User: The target is a nucleotide kinase from Eubacteriales, possibly just one domain of it. Where is the nanobody modelled to sit?

Target: MRHIFLTGSVQCGKSTVITRVLEAWSGAVGGFRTGFGPDRACPERLLYLWSAAEPACYDSDHAVVKFFNGCAPEAIPGRFDALGTAYLTGTPTLWVMDECGRLERDALTFQQAILEKLEGDTPVLGVVREGFPGWTKTIADHPNVELITVTEGNRDALPERILEKLRAN

Starting nanobody: QWQLVESGGGLVQAGGSLRLSCTASGFTFSTYDMGWYRQTAGNEREWVALISTRGHTHYADSVKGRFTISRDNAKNTVYLQMNSLKPEDTAVYYCAAVRVLGYDLKLYWGQGTPVTVSS

Backbone model:
């Protein structure tokens, strides 16, 4: 298996594992990361998507989803497709996909770009939510993908093991 | 049972400085991101500064270079040093403790400390 996707509970440290792998990676990195920004305590808060090769960016141009107290989150039209596919271009030595889930379910161009990377030779390190019916099942069931469940018990050892696996390809 | 208590607000002339403090109890402070937010009458609360559990800092553009957030986990305290204050900085300043749980949050707010910057 060439690709590694992390899964597990929301409090288990998946993004920290990715950060520690990236700190030790010597080649070019491509792909994307997502997260809440400093506005996370506001009644209306944004989920941001930025290049995995860059520090986190929390400006309005990087917003992909609006979250409102008491309402279903609303994807910002066209944003996942525009930002996500732009960051999945080039020839890095590692693709990062943190994370793949239900929020981009209508971003078909972005989903296609992700799935195409799983067919390629460049290793992917990502995060996927298990148990979600929808497009991410193709990632979880992909023959080139190894799923690793992150727990408090294994998370400190995982960065080195992941580096060994990714470099062996 | 949990508590966030802000202090250090008050009246200051433009160009002056204030240091806000927020002391936490009743939860594990070191596992929460800490932030300062502010609100003027009739407006939504806006973020000002955030410091992560690992000490990484972020600032709103309007305060970058003038404000500094810091935390002391041993004292369960987050600080906001506010320099070169402007009348536009006049607001009630709120401390927040935030722990992200997937797409949900565990969120605590302080009661707020008023800051007035006179011209």
């Amino acid at each position: 298996m060439r690709h590694i996707f992390l899964t597990g509970s929301v409090q288990c440290g998946k993004s920290t594992v990715i950060t520690r792998v990236l700190e030790a990676w010597s080649g070019a990195v491509g792909g994307f990361r997502t997260g809440f920004g400093p506005d996370r305590a506001c009644p209306e808060r944004l989920l941001y998507l930025w290049s995995a090769a860059e520090p986190a960016c929390y400006d309005s141009d990087h917003a992909v989803v609006k979250f409102f107290n008491g309402c279903a989150p609303e994807a910002i039209p066209g944003r996942f497709d525009a930002l996500g596919t732009a960051y999945l271009t080039g020839t890095p030595t590692l693709w990062v996909m943190d994370e793949c889930g239900r929020l981009e379910r209508d971003a078909l161009t972005f989903q296609q770009a992700i799935l195409e990377k799983l067919e390629g030779d460049t290793p992917v390190l990502g995060v996927v939510r298990e148990g979600f019916p929808g497009w991410t099942k193709t990632i979880a069931d992909h023959p080139n993908v190894e799923l690793i469940t992150v727990t408090e018990g294994n998370r400190d050892a995982l960065p080195e093991r992941i580096l060994e696996k990714l470099r062996a390809n | 049972q949990w508590q966030l208590v802000e202090s250090g607000g008050g009246l200051v002339q433009a160009g002056g400085s204030l240091r806000l403090s927020c002391t936490a109890s009743g939860f594990t402070f070191s596992t929460y991101d800490m932030g300062w937010y502010r609100q003027t009458a009739g407006n939504e609360r806006e973020w000002v500064a955030l410091i992560s559990t690992r000490g990484h800092t972020h600032y709103a553009d309007s305060v970058k270079g003038r404000f500094t957030i810091s935390r002391d986990n041993a004292k369960n305290t987050v600080y906001l040093q506010m320099n070169s204050l402007k009348p536009e900085d006049t607001a009630v300043y709120y401390c927040a403790a935030v722990r992200v749980l997937g797409y949900d949050l565990k969120l605590y707010w302080g009661q707020g400390t008023p800051v007035t910057v006179s011209s």

Expert: Mostly on loops. The site includes the target's Phe36, the stretch from Pro38 to Pro43, Gln11, Leu103 and Arg129, along with Arg45 and Phe67 on strands. Numbering runs sequentially along each chain, without an antibody scheme. Every structure and binding effect here is computed, not measured.

User: What does R54E do to the starting nanobody?

Expert: Arg54, in CDR2, has no lasting contact with the target. Reversing its charge is predicted to strengthen binding greatly. Glu54 forms a salt bridge with target Arg40, and binder Thr53 gains a hydrogen bond to the same arginine. An attraction probably replaces a repulsion. This mutant becomes the parent, the design that further changes build on.

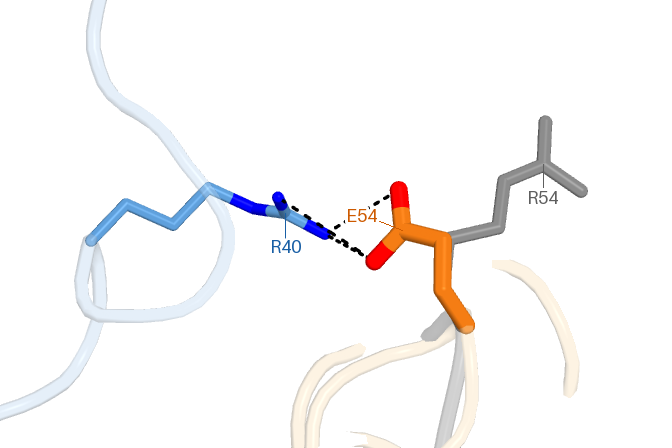
R54E beside target Arg40, with the old side chain gray, the new one orange and target residues blue. Each close-up shows one of several predicted models, with close polar atoms joined by dashes; the text follows the consensus of the predictions, so the two can differ.

User: What about D33F with H58Y?

Expert: Asp33 in CDR1 makes a salt bridge with target Arg40 and touches Ala41, while His58 in CDR2 rests against target Asp39 and Cys42. The pair gives a predicted loss. Tyr58 adds a hydrogen bond to the target's Pro38 backbone, but Phe33 cannot form the salt bridge, and binder Trp47, Thr53 and His56 lose contacts. Those losses seem to outweigh the additions.

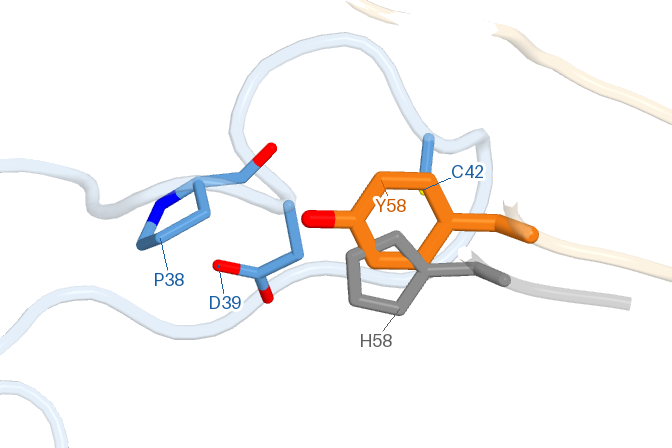
H58Y with target Pro38, Asp39 and Cys42.

User: And D33F alone?

Expert: This replaces the same partner of target Arg40 while leaving binder His58 in place. Predicted affinity falls. Phe33 lies against Arg40 and Ala41, but the salt bridge goes, as do the binder's Thr53 hydrogen bond and some CDR3 packing. D33F is thus enough for a loss, probably because a ring cannot supply the missing charge.

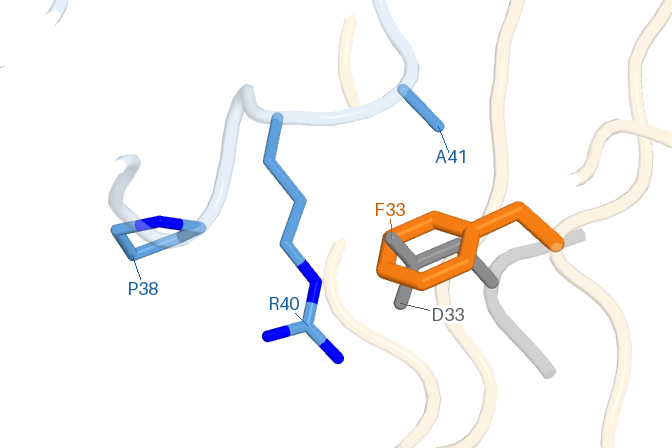
D33F with target Pro38, Arg40 and Ala41.

User: How do L50I and S52D fare together?

Expert: Both are in CDR2, where Leu50 sits against target Ala41 and Cys42, and Ser52 grazes Pro38 and Arg40. The mutant is far less likely to bind, by the model. It has no reliable placement, so contacts cannot explain why. Isoleucine's branching or aspartate's charge may fit poorly here.

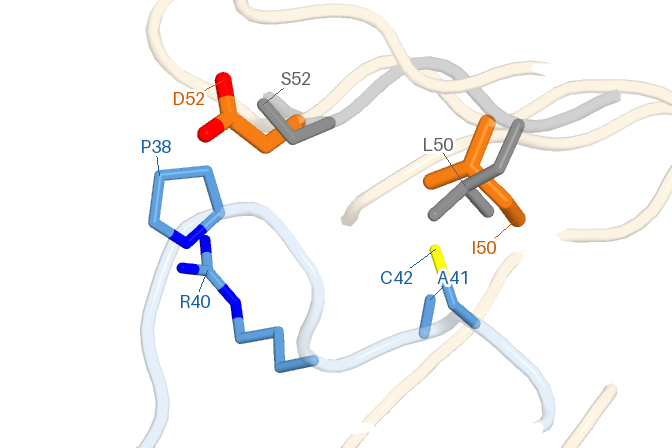
L50I and S52D with target Pro38, Arg40, Ala41 and Cys42.

User: What happens with Y103V in CDR3?

Expert: Tyr103 nestles among target Phe36, Phe67, Leu103 and Arg129, and makes a backbone hydrogen bond to Arg45. Valine is predicted to weaken binding. The backbone bond survives, but of the packing partners only Phe67 remains. Valine is probably too short to fill the space the ring occupies.

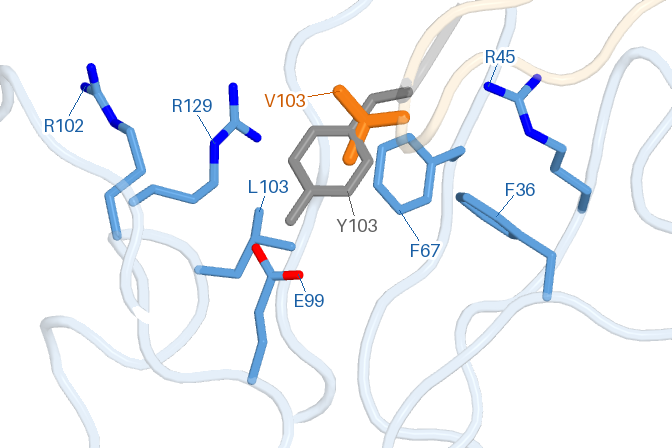
Y103V among target Phe36, Arg45, Phe67, Leu103 and Arg129.

User: What does T53D do?

Expert: Thr53, in CDR2, hydrogen-bonds to target Arg40. The change brings a large predicted loss. Asp53 makes its own salt bridge with Arg40, but binder Glu54 loses one. The neighboring acids may compete for the arginine and repel each other, so more negative charge need not help.

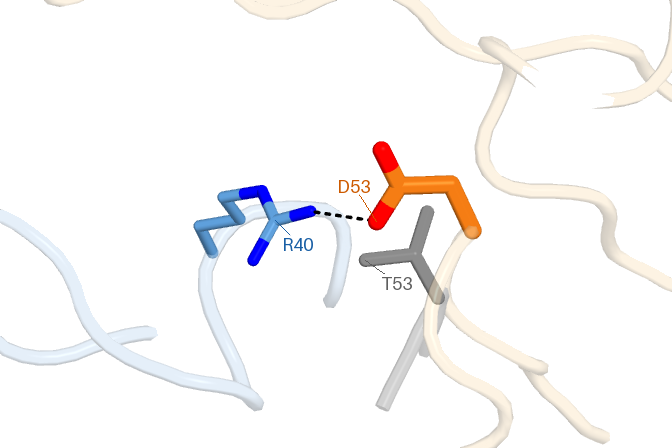
T53D beside target Arg40.

User: And S52E with T53W?

Expert: Ser52 lightly touches target Pro38 and Arg40, and Thr53 has its hydrogen bond to Arg40. This mutant is predicted to bind much worse. No dependable pose emerges, and neither change can be singled out. Two larger side chains might crowd CDR2 where it meets the target loop.

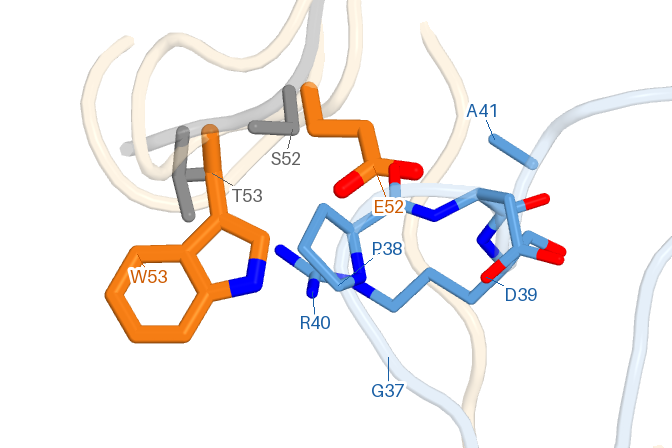
S52E and T53W with the target loop from Gly37 to Ala41.

User: How about H58F?

Expert: His58 lies against target Asp39 and Cys42. With phenylalanine, predicted affinity rises. Phe58 keeps both contacts and adds target Pro38, plausibly because a nonpolar ring suits proline and cysteine. Tyrosine also reaches Pro38, but appears only alongside D33F, so its own effect is unknown. The parent now carries R54E and H58F.

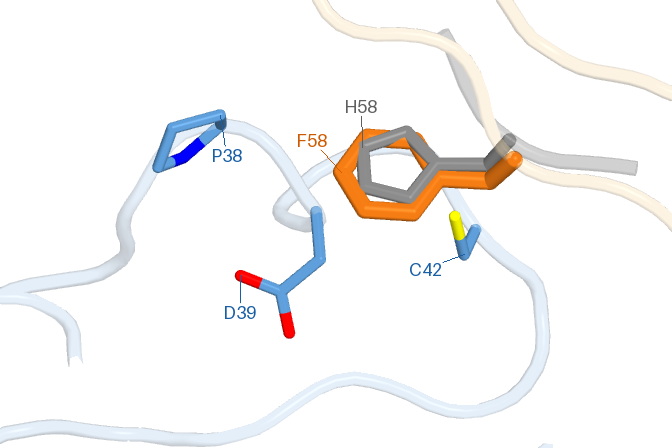
H58F with target Pro38, Asp39 and Cys42.

User: What comes of L50F with L105P?

Expert: Leu50 contacts target Ala41 and Cys42, and Leu105 in CDR3 contacts Ala41 and Arg45. Predicted affinity falls sharply. Phe50 keeps its partners, but Pro105 loses Ala41, and binder Val100 loses a backbone hydrogen bond to target Gln11. Proline may distort CDR3, though the bulkier Phe50 could also contribute.

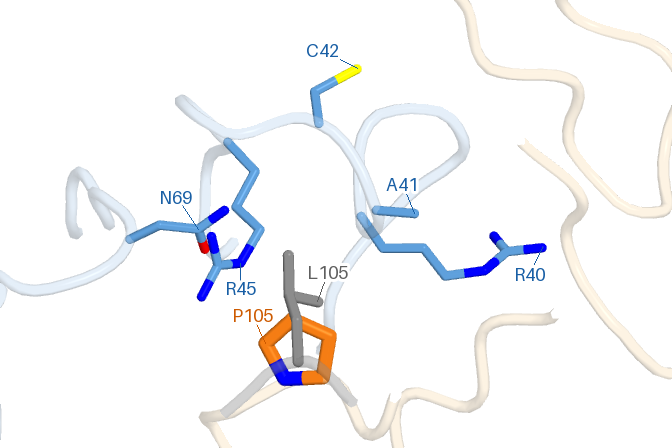
L105P with target Arg40, Ala41, Cys42 and Arg45.

User: What about D33M and V98Y?

Expert: Asp33 pairs with target Arg40 and touches Ala41, which Val98 in CDR3 also meets. Together the changes are predicted to weaken binding greatly, and the model cannot place the mutant with confidence. Methionine has no charge for the salt bridge, and tyrosine may be too large beside Ala41, but their effects cannot be separated.

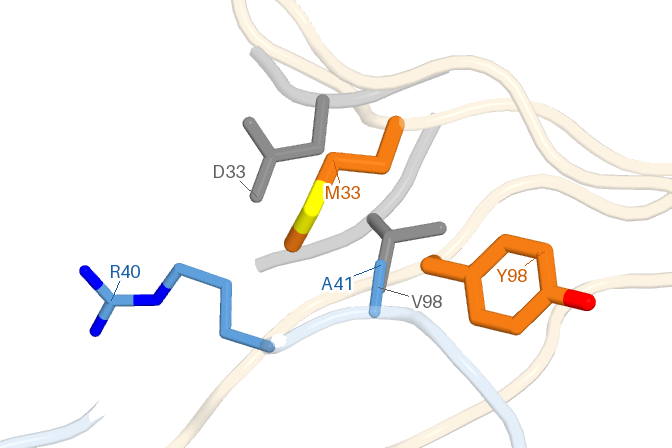
D33M and V98Y with target Arg40 and Ala41.

User: And E54M with R99N?

Expert: Glu54 has its salt bridge to target Arg40, whereas Arg99 in CDR3 only brushes Gln11. The predicted loss is large, with no trustworthy pose to inspect. Removing the acid is a likely cause, given what R54E does alone, although R99N may matter too.

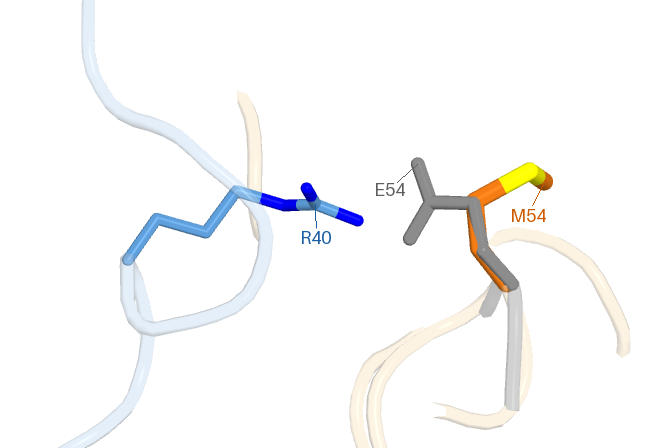
E54M beside target Arg40.

User: How does Y103W with L105D compare with the parent?

Expert: In this parent, Tyr103 touches target Phe36, Phe67, Arg102 and Leu103, and hydrogen-bonds to Arg129 and, through the backbone, Arg45. Leu105 leans on Ala41 and Arg45. By the model, the mutant is much less likely to bind, and its position is uncertain. Tryptophan may overfill the tyrosine's space, or aspartate may spoil the leucine's nonpolar packing.

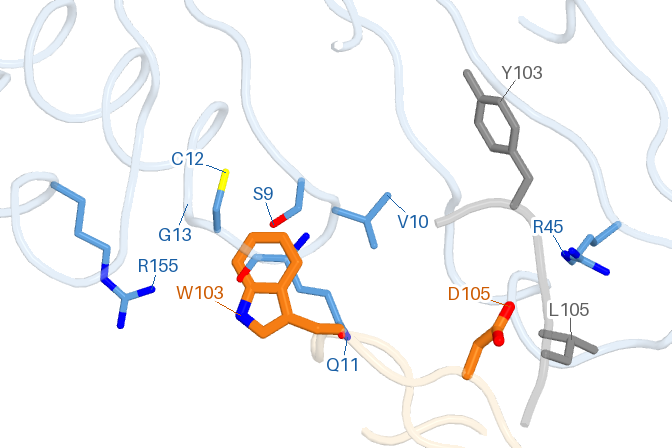
Y103W and L105D with target Val10, Gln11 and Arg45.

User: What if L105D comes with Y103R instead?

Expert: The same ring and leucine contacts are at stake. This mutant is also predicted to bind far worse, again without a settled pose. Arginine would bring positive charge near target Arg102 and Arg129, which may repel it. Both mutants share L105D, but without that change alone its part remains unclear.

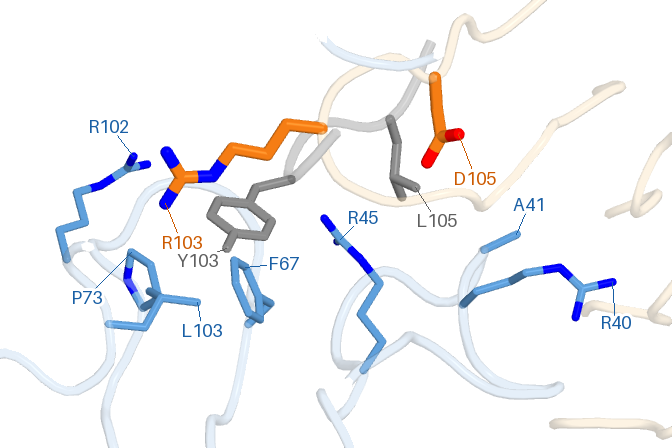
Y103R and L105D with target Ala41, Arg45, Phe67, Arg102 and Leu103.

User: What does D104Y do?

Expert: Asp104 lies between those CDR3 positions and only just reaches target Arg45. Predicted binding is about unchanged, so the parent stays. Tyr104 makes equally little contact, which suggests that this side chain contributes little to the interface.

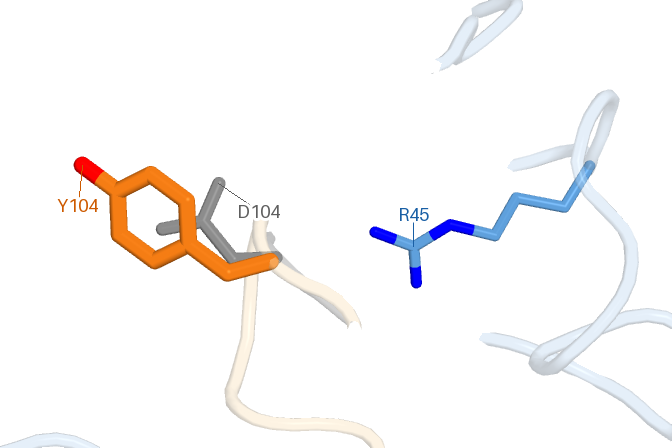
D104Y beside target Arg45.

User: And S52N with D104E?

Expert: Ser52 rests on target Pro38 in this parent, and Asp104 skims Arg45. The result is a predicted gain, and both changes are kept. Asn52 hydrogen-bonds to the Pro38 backbone, while Glu104 stays at the margin. Binder Val100 trades target Phe36 for Ala41, and binder Asp33 loses packing against Arg40 but keeps its salt bridge. The neutral amide's new bond is the likelier explanation, though neither change is isolated.

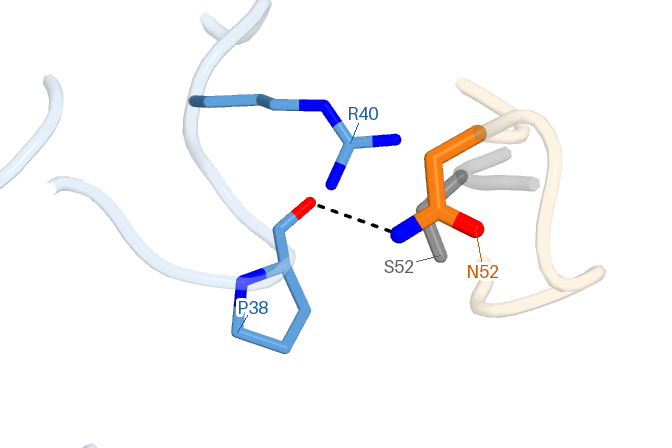
S52N with target Pro38 and Arg40.

User: Which design ranks highest overall?

Expert: The one carrying S52N, R54E, H58F and D104E. It is predicted to bind far better than the start, and its interface is modelled with confidence.

Its sequence: QWQLVESGGGLVQAGGSLRLSCTASGFTFSTYDMGWYRQTAGNEREWVALINTEGHTFYADSVKGRFTISRDNAKNTVYLQMNSLKPEDTAVYYCAAVRVLGYELKLYWGQGTPVTVSS

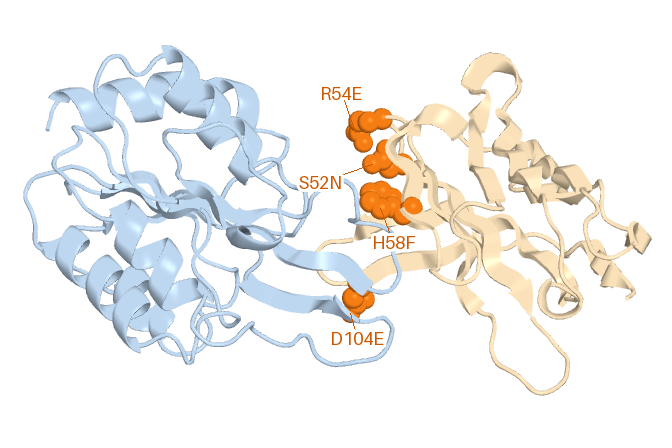
The whole complex, with the target pale blue, the binder pale orange and side chains that differ from the start as orange spheres.

User: So what does this target want from a binder?

Expert: The predictions favor surrounding target Arg40 with acids at binder positions 33 and 54 and a neutral hydrogen-bonding threonine at 53. Along the same target loop, they favor phenylalanine at 58 against Pro38, Asp39 and Cys42, and probably asparagine at 52 for the Pro38 backbone. The binder's aliphatic Leu50, Val98, Val100 and Leu105 cover target Ala41, while Tyr103 supplies a ring that spans target Phe36, Phe67, Leu103 and Arg129. Binder position 104 appears tolerant.

They argue against trading the acid at 33 for a ring, adding another acid at 53, or shrinking the ring at 103. Less certainly, because these changes come in pairs, they also disfavor acids at 52, losing the acid at 54, bulky rings at 53 or 98, tryptophan or arginine at 103, and replacing the leucines at 50 and 105.